# Antibody recognition of a Chitinophagaceae beta-lactamase

The target is a beta-lactamase from Chitinophagaceae: MEDDKAFEKGLNNTTTAYDLMLLFEKIAQGKAVNATASQAMIKILLDQHFNDVIPAHLPPDVKVAHKTGEISGVRHDAGIVFLPDGRKYVLVLLSKQLPDVKAGIQAMANVSALIYRHMQAK

The starting antibody Fv, with heavy (HC) and light (LC) chains each numbered sequentially: VH: QVQLVQSGAEVKKPGSSVKVSCKASGGNFSTLATSWVRQAPGQGLEWMGGIYSLYGYENYAQKFQGRVTITADESSAYMELSSLRSEDTAVYYCATGDPGIGGYVFVYWGQGTLVTVSS VL: DIQMTQSPSTLSASVGDRVTITCRASQNIYFMLAWYQQKPGKAPNLLIYKADTLHTGVPSRFSGSGSGTEFTLTISSLQPDDLATYYCQQSFSGYTFGQGTKVEVK

This is the structural model for those sequences.
Amino acid sequence: MEDDKAFEKGLNNTTTAYDLMLLFEKIAQGKAVNATASQAMIKILLDQHFNDVIPAHLPPDVKVAHKTGEISGVRHDAGIVFLPDGRKYVLVLLSKQLPDVKAGIQAMANVSALIYRHMQAK
Amino acid sequence: QVQLVQSGAEVKKPGSSVKVSCKASGGNFSTLATSWVRQAPGQGLEWMGGIYSLYGYENYAQKFQGRVTITADESSAYMELSSLRSEDTAVYYCATGDPGIGGYVFVYWGQGTLVTVSS
Amino acid sequence: DIQMTQSPSTLSASVGDRVTITCRASQNIYFMLAWYQQKPGKAPNLLIYKADTLHTGVPSRFSGSGSGTEFTLTISSLQPDDLATYYCQQSFSGYTFGQGTKVEVK
């Protein structure tokens, strides 16, 4: 029997965030496996059904290639945001110890919106 | 269902400006992205730009950058095109998406506004 | 800007024919492509979005396919009501229409 409580430790969260950032950076650069594979990954990541974090408070036509997830109360969304002018950026949002999961999701969506407005203004 | 009603036809001299309005009804206009698309006589469709007023966001096609200004208030969007030339003679449409589909496509269209630029 | 190239520019077909219109993007737009129908004197109508998803109320004889840079609109059996001009439109970066394909009676 596996002990799922081991995955609640903060060490996994730190490693997961760094690994997610590196992965999405490679995908964005066309370097995850190869350029063809990276484009196929972006295609899948652009068509997600769970859009309540990174995309939730962005303009509706902003393209976000992302994947949400949860491990032992740690909510995350990791992705690539495509700016209208052709620039793009990688964003990884994590939260842990979510006594109010809905409030945590909303906070991450608000952080994403703030980052987007900063990036758009540059 | 969203309905878009545009201002009437205009005749303009070269070098002047035109401002076309687009009034929305039957939906939450402030949450809709509104785009402007033009069509010269016998020609294809050309996206000019759009506004997402709820998000404080505007985007313009490169061809019209510097000549077009798109604004909005609570129930209407406006497109102003400056330094008019005869090539700007066209029907100008406003268009929006549908909340269920997103802002990627133009689901609702205004009736069009003919702008004629002649000397 | 992303350029969208349609072919053919004009297509002559008989009622009942299978009609195929192609659209090529100058760069990868993934699935971010829509098809519109326009009749003379009228605003365009949405047919297909996300390359292959039929808009509500559009007849099932219309279908879309493709991804990346190559896309196709197919009318399986042309009807008189389908005589119109058809446009593709990318929405990955800004919005760009193809130049249109006029479908005429042979």

All structures and effects on binding described here come from computation, not from experiment.

## CDR-H2 and the target loop around P60

The first variant combines Y to N at HC position 52 with K to H at LC position 50. HC Y52 rests against target P60 and D61 and hydrogen-bonds to D61, while LC K50 forms a salt bridge with target D47. The pair is predicted to destabilize the complex and is discarded. No reliable pose emerges. Losing either the aromatic surface or the full positive charge could be responsible.

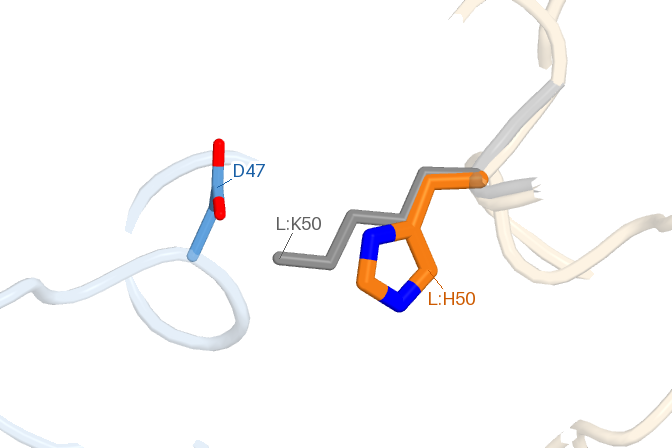
K to H at LC position 50 near target D47, overlaid on the earlier pose, with the old side chain gray, the new one orange and target residues blue. Only one of the repeated predictions is pictured each time, with dashes for its possible hydrogen bonds; some don't hold up in repeat predictions, and the text doesn't count them.

Another variant pairs Y to R at HC position 52 with Y to F at HC position 104, in CDR-H3. Both tyrosines touch target D61, and HC Y104 also reaches target K63. Predicted binding is weaker, so the parent sequence stands. The binding geometry is uncertain, and although arginine could in principle pair with D61, its effect cannot be separated from that of the missing hydroxyl at 104.

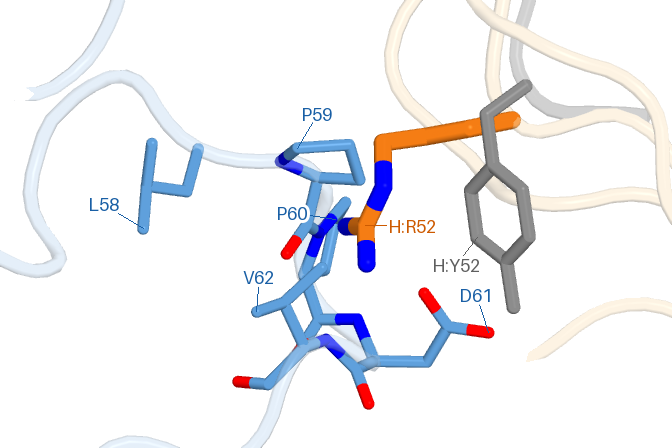
Y to R at HC position 52, overlaid on the earlier pose, with target residues L58 through V62.

The substitution L to W at HC position 54 alters a CDR-H2 residue with no consistent target contact. It comes out behind in the prediction and is dropped. No convincing pose is available to explain why, though the bulky indole may disturb neighboring residues that do touch the target.

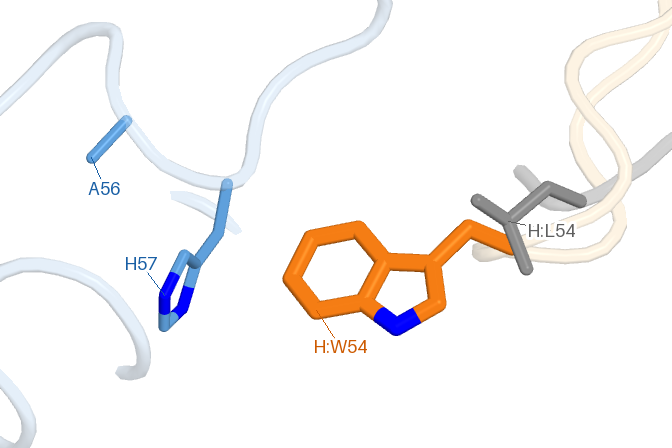
L to W at HC position 54, with target A56 and H57.

## The LC against the target helix and K63

Y to F at LC position 30 is introduced together with S to D at LC position 91. LC Y30, in CDR-L1, lies across target Q39, I42, K43 and L46 on a helix. LC S91, in CDR-L3, makes a backbone hydrogen bond with target K63 on a strand. The combination is predicted to boost binding and becomes the parent sequence.

Both new residues keep those contacts. HC Y104 now touches target P60, and a hydrogen bond from HC N59 to target D61 replaces one from LC Y95. Phenylalanine plausibly suits the largely nonpolar helix patch, and aspartate puts negative charge near a lysine, but neither can be credited alone.

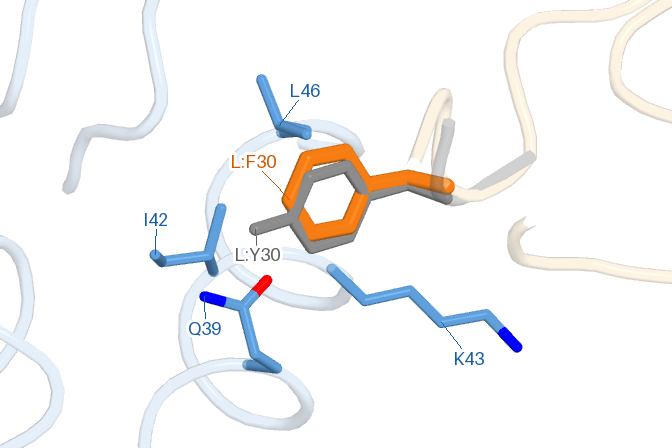
Y to F at LC position 30, with target Q39, I42, K43 and L46.

LC M32, in CDR-L1, contacts target L46 and K63. Substituting M to W at this position is strongly disfavored by the calculation, and methionine stays. The variant has no dependable pose. A rigid double ring may not fit where a flexible chain does.

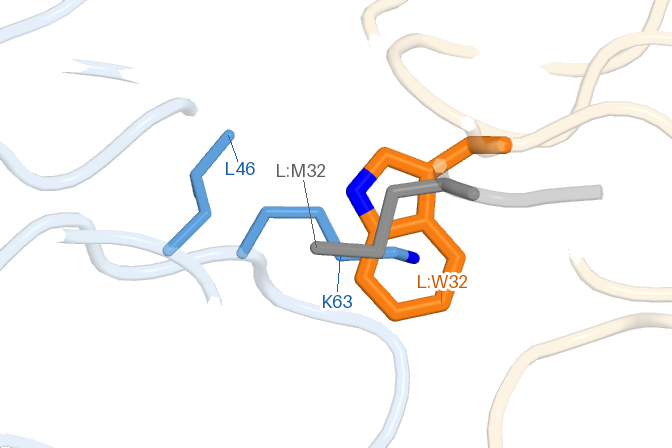
M to W at LC position 32, with target L46 and K63.

M to E at LC position 32 replaces the same contacts with L46 and K63 by an acidic side chain of similar length. This is predicted to diminish binding and is not kept. LC E32 forms a salt bridge with target K63 but no longer touches L46. Meanwhile, LC K50 loses its salt bridge with target D47 and sits close to the like-charged K63, and the bond between HC N59 and target D61 disappears. The new ion pair apparently fails to repay these losses.

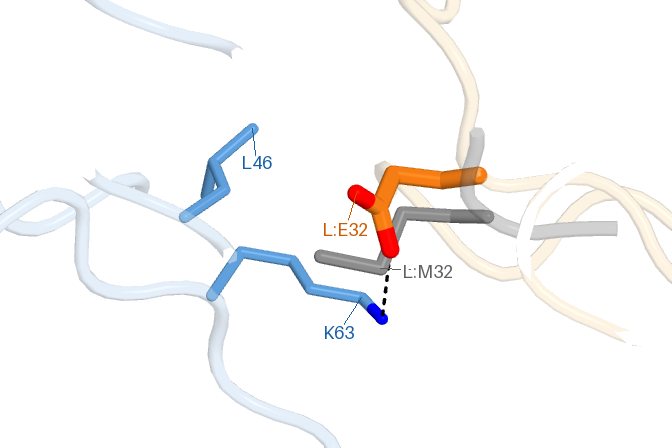
M to E at LC position 32, with target L46 and K63.

A further variant joins F to I at LC position 30 with S to V at LC position 93. LC F30 covers the helix patch from target Q39 to L46, and LC S93 hydrogen-bonds to the backbone of target P84. Predicted binding is much weaker, and both substitutions are set aside. The pose is unresolved. Isoleucine lacks a broad flat face and valine lacks a hydroxyl, so either could contribute.

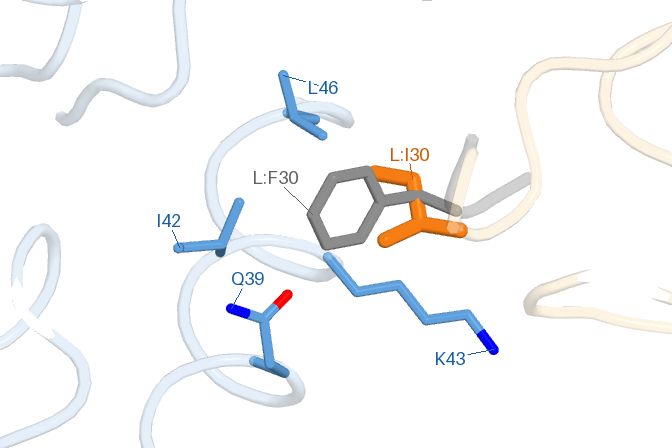
F to I at LC position 30, overlaid on the earlier pose, with target Q39, I42, K43 and L46.

## HC loops between target D47 and R117

Y to F at HC position 104 is now tested alone, in a parent sequence where the tyrosine leans on target P60. It is predicted to destabilize the complex greatly and is rejected. No trustworthy pose results. Since only the hydroxyl is removed, that group seems important, perhaps for polar interactions or loop shape, although the tyrosine's contact with proline does not explain why.

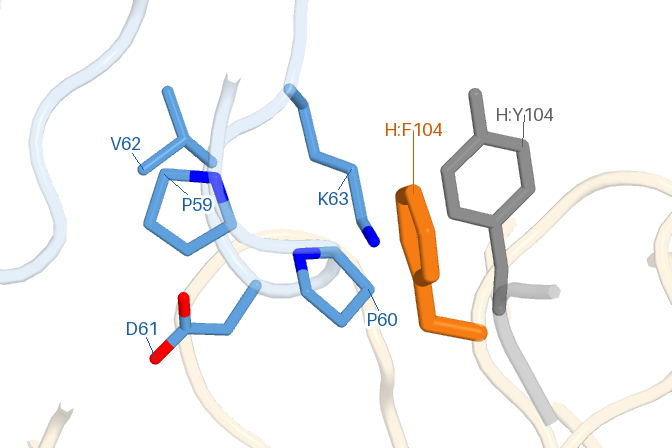
Y to F at HC position 104, overlaid on the earlier pose, with target residues P59 through K63.

The substitution Y to M at HC position 55 replaces a CDR-H2 residue that lies against target H57 and has a backbone hydrogen bond with target R117. The variant comes out far behind in the prediction, so tyrosine remains. With no settled pose, one can only infer that a flexible chain is a poor stand-in for a ring beside histidine.

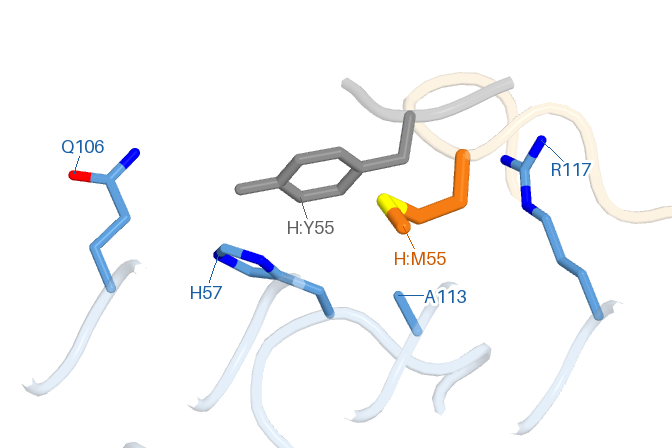
Y to M at HC position 55, with target H57, Q106, A113 and R117.

I to P at HC position 101 changes a CDR-H3 residue that has no lasting contact with the target. The calculation favors it, and it joins the parent sequence. HC P101 only grazes target D47, while LC Y95 regains its hydrogen bond to target D61 and HC N59 loses its own. So little direct contact suggests that proline acts by restricting the loop's conformation.

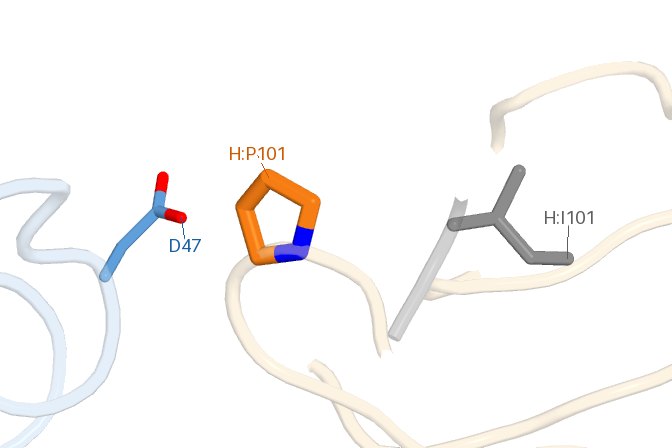
I to P at HC position 101 near target D47, with the old binder overlaid on the new pose.

HC Y57, in CDR-H2, now spans target P59 and the helical residues Y116 and R117. Y to D at this position is predicted to diminish binding sharply and is not adopted. HC D57 makes a salt bridge with R117 but gives up the packing on P59 and Y116, which is probably worth more.

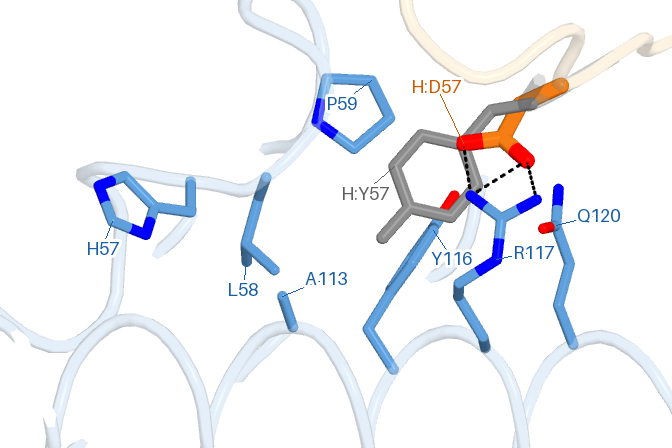
Y to D at HC position 57, with target residues including P59, Y116 and R117.

Y to R at HC position 57 puts the opposite charge in place of that ring against target P59, Y116 and R117. Predicted binding is weaker, leaving the parent sequence unchanged. The pose shifts, and HC R57 merely brushes target A56, L58 and P60. New contacts form, including LC F31 with target I42, but HC A33, HC Y52 and LC F30 lose their packing on target P60, P59 and Q39, respectively. Together, the two charged variants suggest that this site prefers a broad, neutral ring.

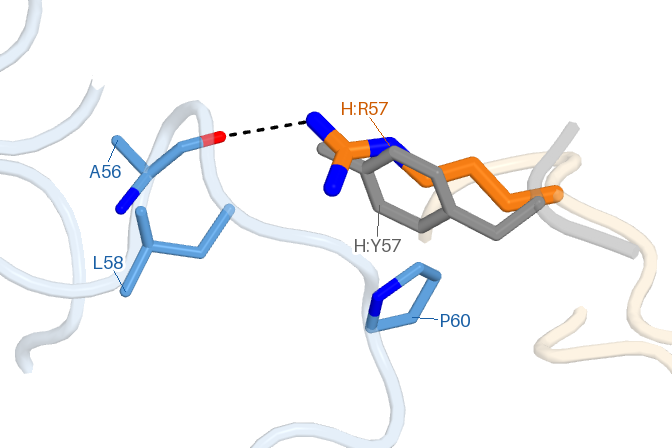
Y to R at HC position 57, with target A56, L58 and P60 and the old binder overlaid on the new pose.

## CDR-L1 and CDR-H3 around target L46 and P60

F to Y at LC position 31 adds a hydroxyl to a CDR-L1 ring that touches target K43, L46 and D47. Predicted binding is essentially unchanged, and the parent sequence keeps phenylalanine. LC Y31 packs only against K43, so the other two contacts may contribute little.

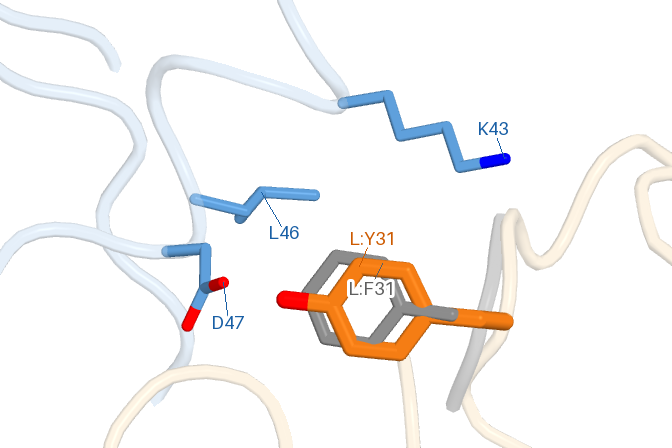
F to Y at LC position 31, with target K43, L46 and D47.

G to I at HC position 102 adds a branched side chain where CDR-H3 lightly touches target L46 and D47. The calculation disfavors it, and glycine is retained. HC I102 does pack against both residues, but the binder moves. CDR-H2 gains contacts with target P60 and D61, while HC A33, Y52 and Y57 lose theirs with target P60, P59 and Y116, respectively. The added bulk seems to displace a better overall fit.

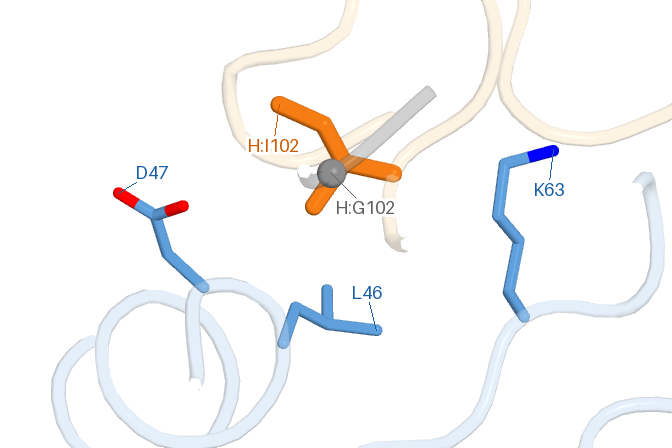
G to I at HC position 102, with target L46, D47 and K63.

P to Y at HC position 99 replaces a CDR-H3 proline that sits against target P60. This variant is predicted to stabilize the complex and is carried forward. HC Y99 has no persistent target contact, so the contacts do not account for the gain. A change in loop conformation is one possibility.

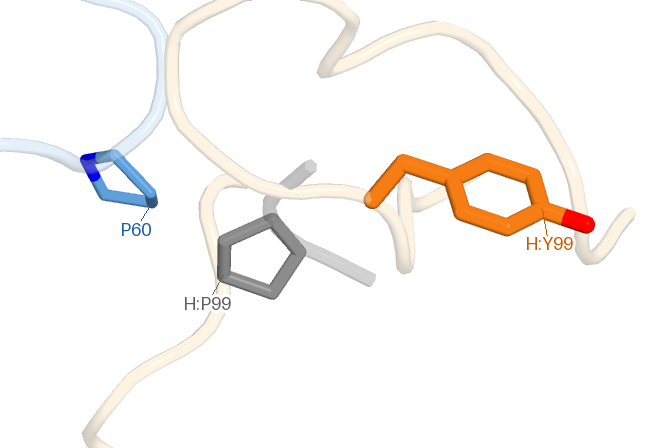
P to Y at HC position 99, with target P60.

## The interface as a whole

The best design carries HC Y99 and P101 together with LC F30 and D91. Its predicted binding is much stronger than that of the starting antibody, with moderate confidence in the modelled interface.

Its sequence is: VH: QVQLVQSGAEVKKPGSSVKVSCKASGGNFSTLATSWVRQAPGQGLEWMGGIYSLYGYENYAQKFQGRVTITADESSAYMELSSLRSEDTAVYYCATGDYGPGGYVFVYWGQGTLVTVSS VL: DIQMTQSPSTLSASVGDRVTITCRASQNIFFMLAWYQQKPGKAPNLLIYKADTLHTGVPSRFSGSGSGTEFTLTISSLQPDDLATYYCQQDFSGYTFGQGTKVEVK

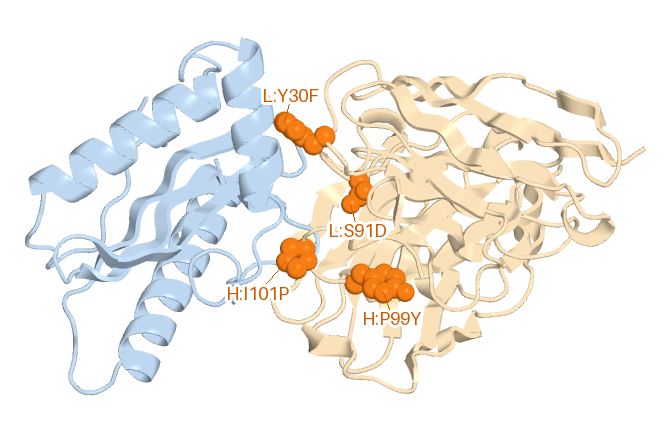
The whole final complex, with the target pale blue, the binder pale orange and the side chains that differ from the start as orange spheres.

The predictions favor aromatic packing on two target surfaces. Around P59 and P60, this means tyrosines at HC positions 52, 57 and 104, with HC Y57 extending to Y116 and R117. Tyrosine is also preferred at HC 55, although it is not among the final model's main contacts. On the helix from Q39 to L46, the favored arrangement is phenylalanine at LC 30, phenylalanine or tyrosine at LC 31, and a flexible, uncharged methionine at LC 32.

Polar partners surround this packing in the final model. LC K50 and D91 form salt bridges with target D47 and K63, while LC S93 and Y95 hydrogen-bond to the target's P84 backbone and D61, though none of these is tested alone. In CDR-H3, the predictions favor tyrosine at 99, proline at 101 and glycine at 102, probably for the loop's shape. They disfavor added bulk at HC 54, HC 102 and LC 32, removal of the hydroxyl at HC 104, and salt bridges bought at the expense of existing packing.